Student: The target is a DUF47 family protein from Actinomycetota: MRFRLIPRDESFYPLFDEQAQIAADTAQVLRTLMSSLPIVAEQAQAIVDAEKKADGVLRQVRQRLETSIVTPFDREDIQSLANSLDDVLDEMRAAADSALQHQIGTPLPGVDNLTRILVEITAKNVLLVKGLRNFRDLTPLIDEIERLESEADGVFRTVMAELFSGRHDALDILRWKDVVEAIESAIDAVEDASDEVQSIAVKHS

The starting nanobody, numbered sequentially, is: QVQLVESGGALVQPGGSLRLSCAASGFPVRIFYSRWYRQAPGKEREWVAGMRRKGDRASYEDSVKGRFTISRDDARNTVYLQMNSLKPEDTAVYYCNVLKGLHYWGQGTQVTVSS

Computed backbone of the complex, before any changes:
């Protein structure tokens, strides 16, 4: 009689990769949407569809957790990471929904900088999530994600100061405030996901 | 030093309500991703609800959506979980968790929903 070890379920890694890739692809669409005012409804719809796809991936993670015998790392961490990765999509959808519903039609200085940072930070997140397989070279990616979030916080404060400068009427402020806050929240959600990866790496070492 | 203390767990009848509290010390909760987890007898601990550092959005496990609400009071440095329409399946030890580079946990509070 031979004893066999049950191999770790590596099917979770492609699911995390897909969550991260959807976020990176969607960030590109959101930047294009924000730079091509007035809002193109098809681009806003593409972001909504991407968020629905990401919800489907999250459900697959949850279903796989119920059936998997040996997970690659703690189940609570798998669930927490998958939820954090999905939050990025939720915030980008919130930005697109607000931009479309509020009929955003004129550019606001600094929004392109926020969406540029969103594109960069989500791209770094794809690499970070791939690094979960072997925990190699995570520290430079985590440091860059922290730097990008810090840069975005500074840009966000500048955009908010402009919005409340007295150069914008109250309706314009209300319209843009929701959009800008959602973009910043998406960037912050990427940093939350990187904190999850860092915590997993510490446990694994 | 980061410390979390949960309270508010009790025995309740199905359909009842409870509010759990997580008092934090050593840091402001607004700088952390705040969460509630639960562990039912004989099961692994599972995520229930989360609230990002900005506090503007909450997320929930599907089985608790519409029944549970996570919230935060920055002035009291406390995270809450309002639990309504409780079911026997909600019986568990409930844990508060915050994340910033590392996870920090409380010791848990027992919620029992008895039919």
């Amino acid at each position: 009689m031979r004893f066999r070890l049950i191999p770790r379920d590596e099917s979770f890694y492609p699911l995390f990769d897909e969550q991260a890739q959807i976020a990176a692809d969607t960030a590109q669409v959101l930047r294009t949407l924000m730079s091509s005012l007035p809002i193109v409804a098809e681009q806003a719809q593409a972001i909504v569809d991407a968020e629905k796809k990401a919800d489907g991936v999250l459900r697959q993670v949850r279903q796989r957790l119920e059936t998997s015998i040996v997970t690659p790392f703690d189940r609570e961490d798998i669930q927490s990471l998958a939820n954090s990765l999905d939050d990025v999509l939720d915030e980008m959808r919130a930005a697109a929904d607000s931009a479309l519903q509020h009929q955003i039609g004129t550019p606001l200085p600094g929004v392109d900088n926020l969406t540029r940072i969103l594109v960069e930070i989500t791209a770094k997140n794809v690499l970070l999530v791939k690094g979960l397989r072997n925990f190699r070279d995570l520290t430079p990616l985590i440091d860059e994600i922290e730097r990008l979030e810090s840069e975005a916080d500074g840009v966000f404060r500048t955009v908010m100061a402009e919005l409340f400068s007295g150069r914008h009427d109250a309706l314009d402020i209300l319209r843009w405030k929701d959009v800008v806050e959602a973009i910043e929240s998406a960037i912050d959600a990427v940093e939350d996901a990187s904190d999850e990866v860092q915590s997993i790496a510490v446990k694994h070492s | 030093q980061v410390q979390l203390v949960e309270s508010g767990g009790a025995l309740v009848q199905p359909g009842g309500s409870l509010r759990l509290s997580c008092a934090a010390s050593g840091f402001p909760v607004r700088i952390f991703y705040s969460r509630w987890y639960r562990q039912a007898p004989g099961k692994e601990r599972e995520w229930v609800a989360g609230m990002r550092r900005k506090g503007d959005r909450a997320s929930y496990e599907d089985s608790v959506k519409g029944r549970f609400t996570i919230s935060r009071d920055d002035a009291r440095n406390t995270v809450y979980l309002q639990m309504n329409s409780l079911k026997p399946e909600d019986t568990a030890v409930y844990y508060c968790n915050v994340l910033k580079g590392l996870h920090y946990w409380g010791q848990g509070t027992q919620v029992t929903v008895s039919s």

Tutor: Every structure and binding effect here is computed rather than measured.

Student: What does Y33R+K54R+L99W do?

Tutor: Binder Y33 hydrogen-bonds to target D87 and lies against D192. K54 pairs with target D153 and E184, and L99 rests on target D195 and E196. Computed binding goes down. No reliable pose emerges, so contacts cannot explain why.

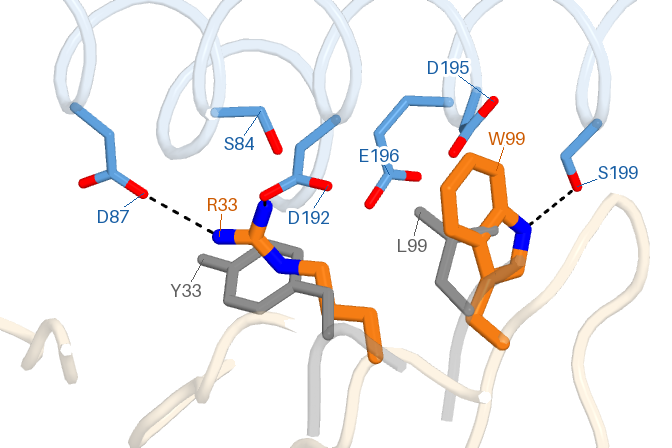
L99W and Y33R near target D87, D192 and E196, with old side chains gray, new ones orange and target residues blue. Here and below, any dashes link polar atoms that lie close in one sampled model; a bond that most other predictions lack is treated as absent in the text.

Student: And Y33D+G101K?

Tutor: Besides Y33, this changes CDR3's G101, which grazes target D195, Q198 and S199. Predicted affinity falls, and the placement is uncertain. Aspartate at 33 might repel target D87 and D192.

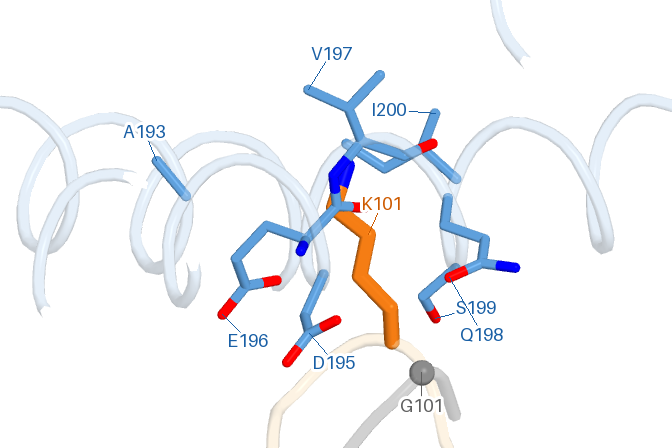
G101K, overlaid on the earlier pose, near target D195, Q198 and S199.

Student: What about Y33K+H103N?

Tutor: H103 hydrogen-bonds to target E196. The calculation disfavors this pair, again without a dependable pose. With both charges tried at 33, I suspect the ring matters, though no mutant isolates it.

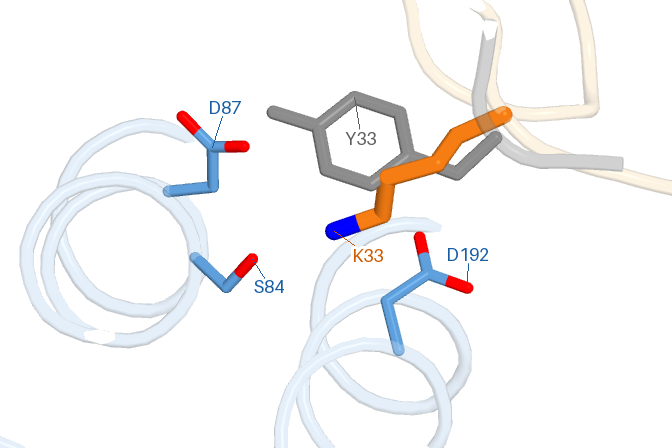
Y33K, overlaid on the earlier pose, near target D87 and D192.

Student: How does R53K+R57M+H103R fare?

Tutor: Along with H103, it replaces CDR2's R53, salt-bridged to target D188, E191, D192 and D195, and R57, paired with target E91. Predicted binding is weaker. The pose is unresolved, but lysine may not span those carboxylates as arginine does, and methionine has no charge.

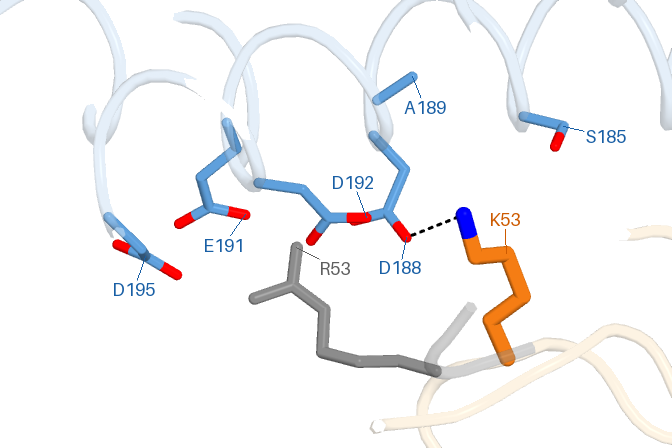
R53K beside target D188, E191, D192 and D195.

Student: And G55N+D56N+H103N?

Tutor: G55 has no lasting contact, D56 hydrogen-bonds to target S185 but sits near negative E91, and H103 bonds to target E196. Predicted affinity rises sharply, making this the running best. N55 now bonds to target S185 and N103 to S199, while binder K54 gains target E149. N56 has no lasting contact, so removing its repulsion plausibly helps, though the credit is shared.

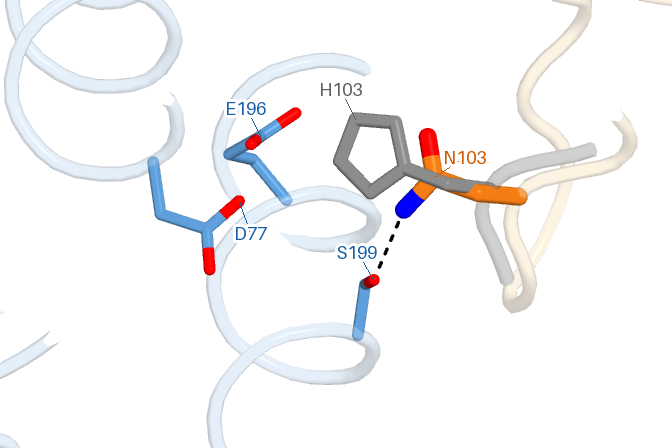
H103N near target E196 and S199.

Student: What happens with Y33E+R53H+S59Y?

Tutor: Y33 and R53 hold the acidic patch around target D192, and S59 brushes target D87. Computed binding drops steeply, with no trustworthy pose. Adding an acid and removing a positive charge probably suits this patch badly.

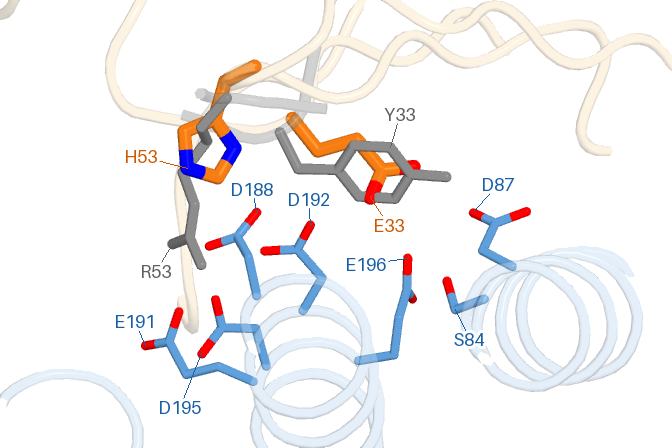
R53H and Y33E near target D87, D188 and D192.

Student: Then R35T+L102R?

Tutor: CDR1's R35 forms a salt bridge with target E196, and L102 leans on target V202. This is computed to be unfavorable. T35 loses steady contact and R102 only skims target S199. Losing an ion pair and a hydrophobic contact apparently outweighs new bridges from binder R52.

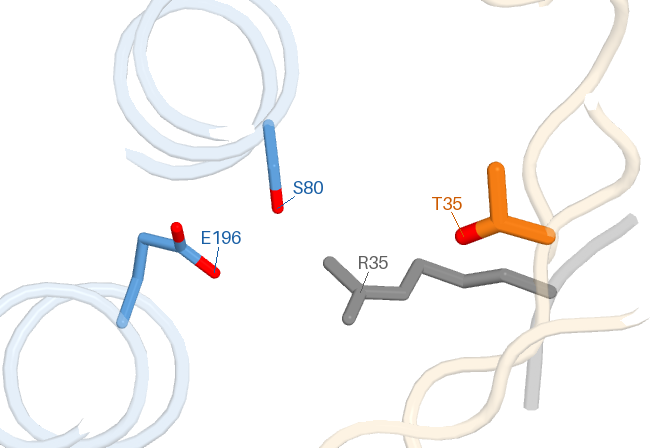
R35T near target S80 and E196.

Student: How about L99Y+G101E?

Tutor: L99 lies on target D195 and E196, and G101 makes a backbone hydrogen bond with D195. Predicted binding is much weaker. Y99 bonds to the D195 backbone but leaves E196, while E101 loses its bond, perhaps repelled by D195.

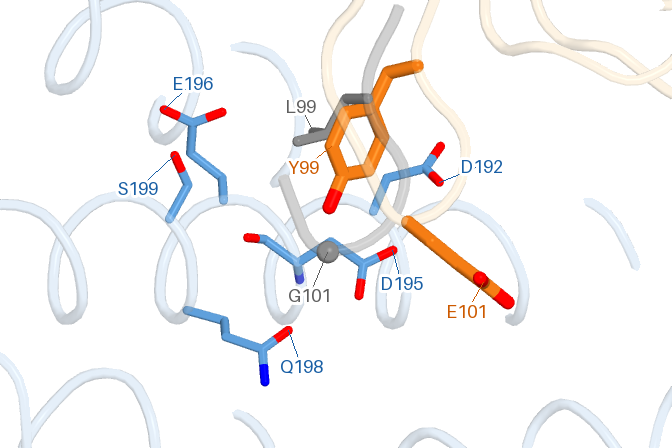
L99Y and G101E near target D195 and E196.

Student: And L99S+G101Y+L102Y?

Tutor: These replace the same CDR3 contacts, plus the one with target V202. The calculation strongly disfavors them. The binder shifts: S99 bonds to target D192, Y102 moves onto target E196 and S199, and Y101 has no steady partner. The original loop seems to fit this helix better.

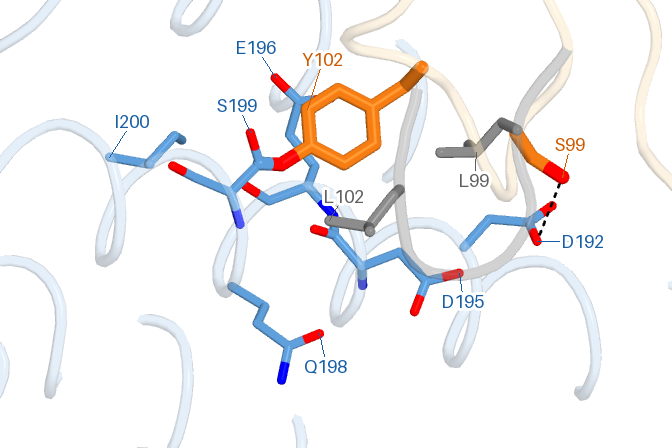
L102Y and L99S near target D192, E196 and S199, with the old binder overlaid on the new pose.

Student: What does N55F+S59A+G101S give?

Tutor: N55 bonds to target S185, S59 brushes D87, and G101 bonds to D195. Computed binding goes up, and this becomes the running best. F55 settles against target F156, E181 and E184, while A59 and S101 keep their predecessors' contacts. The aromatic packing is the likeliest cause, though it is not isolated.

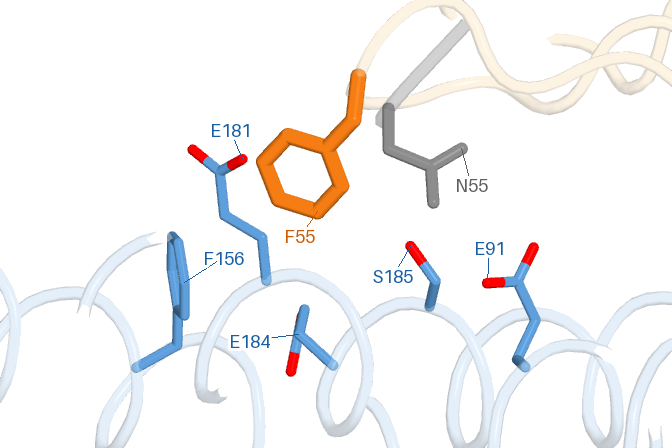
N55F near target F156, E181 and E184.

Student: And Y33I+R35K+S101Y?

Tutor: Y33 touches target D87 and D192, R35 pairs with E196, and S101 bonds to D195. Predicted affinity falls a long way. I33 keeps only target D192, K35 retains the salt bridge, and Y101 trades its backbone bond for contact with target Q198. Position 101 may need to stay small.

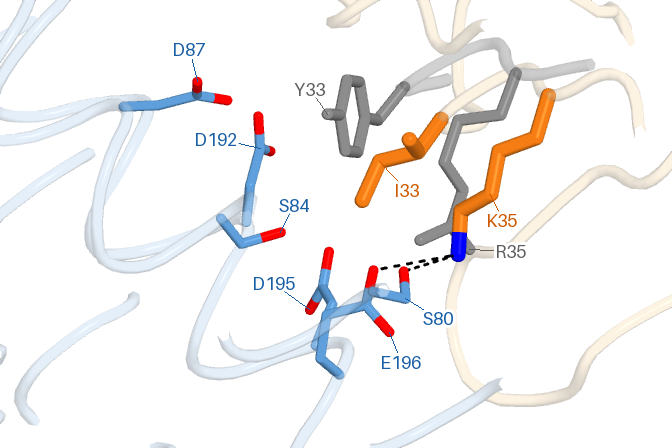
Y33I and R35K near target D87, D192 and E196.

Student: What about F55S+A59V+N103E?

Tutor: F55 covers the patch at target F156, A59 grazes D87, and N103 bonds to S199. This is computed to be highly unfavorable. S55 abandons the patch and V59 changes little. E103 pairs with target K203 but approaches D77, so lost packing and repulsion may both contribute.

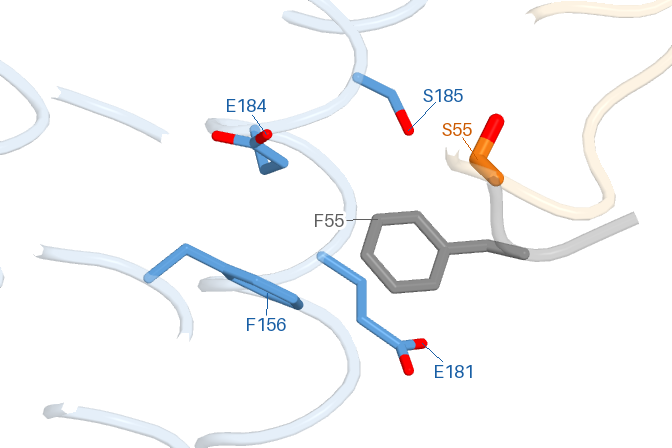
F55S near target F156, E181 and E184.

Student: How does R52K+S101G do?

Tutor: R52 bridges target D87 and D192, bonds to the D188 backbone and touches A189. S101 bonds to target D195. Predicted binding is stronger, so this is now the running best. K52 keeps both bridges and nestles against target D87, and G101 keeps the backbone bond. Binder Y33 loses its hydrogen bond, and the contacts do not clearly explain the gain.

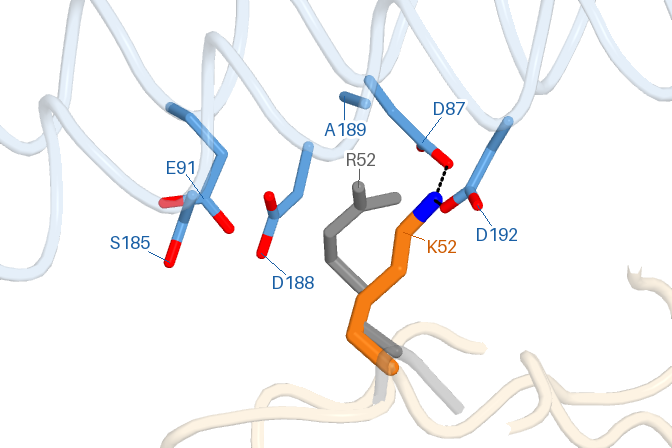
R52K near target D87, D188 and D192.

Student: And I31E+K52R+F55R?

Tutor: I31 has no lasting contact, K52 bridges target D87 and D192, and F55 lies against target F156. Computed binding goes down. E31 stays unengaged and R52 keeps the bridges, while R55 turns to target E91 and binder K54 loses target E149. A new salt bridge seems a poor substitute for the aromatic contact.

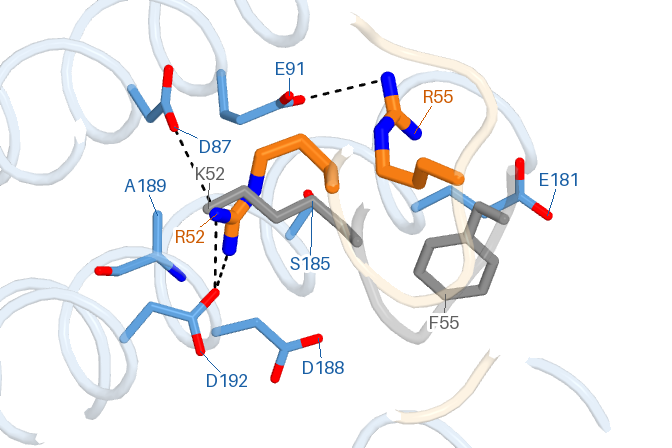
F55R and K52R near target D87, E91 and D192.

Student: Then R53F+K54G+G101E?

Tutor: R53 pairs with target D188 and E191, K54 with target E149, D153, E184 and D188, and G101 bonds to target D195. Predicted affinity plunges. No pose is reliable, but stripping positive charges and adding an acid probably undermines the attraction.

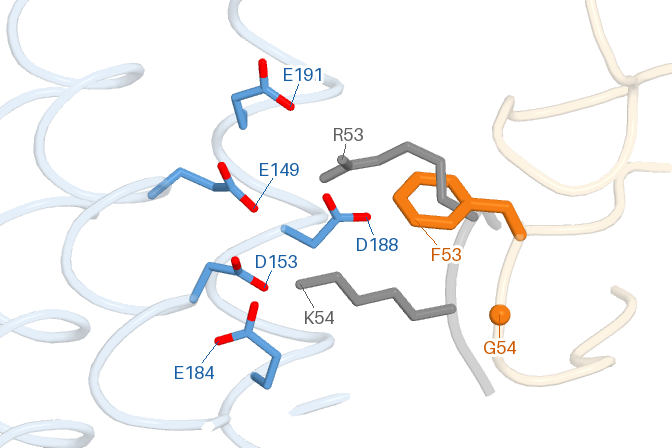
K54G and R53F near target D153, E184, D188 and E191.

Student: What about R57S+L99D?

Tutor: R57 holds target E91 and S185, while L99 lies across target D192, D195 and E196. The calculation heavily disfavors this mutant and cannot place it with confidence. Serine would forfeit the salt bridge, and aspartate would face other acids.

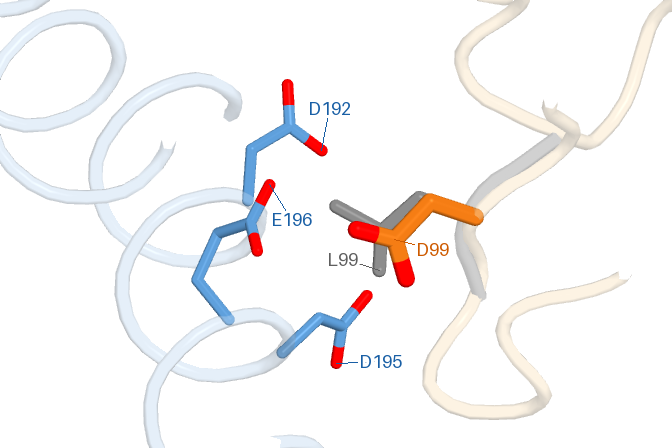
L99D, overlaid on the earlier pose, near target D192, D195 and E196.

Student: And K54L+L99F?

Tutor: K54 sits in the acidic cluster around target E184, and L99 on target D192, D195 and E196. Predicted binding is far weaker. The binder moves, putting L54 on target A182 and F99 on target S84, D192 and E196, and binder R35 loses its bridge. Lysine's charge may have anchored the earlier position.

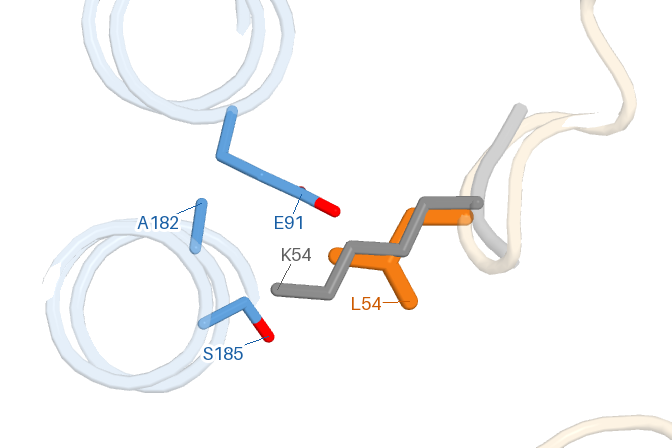
K54L near target E91, A182 and S185, with the old binder overlaid on the new pose.

Student: Which design is best overall?

Tutor: The one carrying R52K+G55F+D56N+S59A+H103N, with a confidently modelled interface and much stronger predicted binding than the start: QVQLVESGGALVQPGGSLRLSCAASGFPVRIFYSRWYRQAPGKEREWVAGMKRKFNRAAYEDSVKGRFTISRDDARNTVYLQMNSLKPEDTAVYYCNVLKGLNYWGQGTQVTVSS

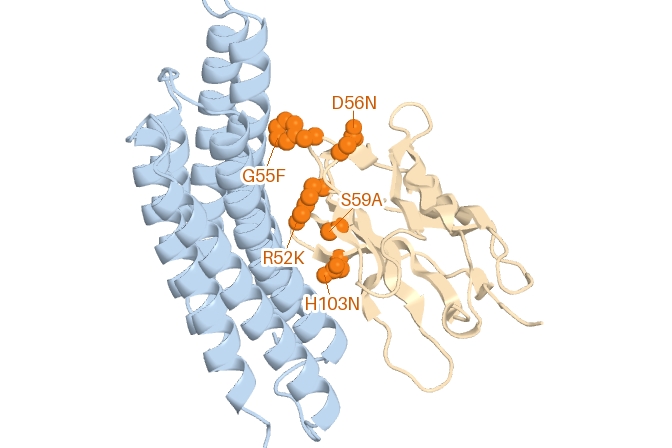
The final complex, target pale blue and binder pale orange, with side chains that differ from the start as orange spheres.

Student: What does this target want from a binder?

Tutor: Its helical face is very acidic, and the predictions favor positive side chains on the binder: R35 for target E196, K52 for D87 and D192, R53 for D188 and E191, K54 for the cluster around E184, and R57 for E91.

They also favor packing, with binder F55 on target F156, Y33 on D192, L99 along D192, D195 and E196, and L102 on V202. Binder position 101 does best small, and neutral asparagine appears to suit 56 and 103. The unchanged framework, including R45, W47 and W105, holds the stretch around target E76 and Q79.

The predictions argue against adding acids at the interface, removing CDR2's positive charges, enlarging 101, or replacing Y33 or L99. Since the replacements always come in groups, each preference remains an inference.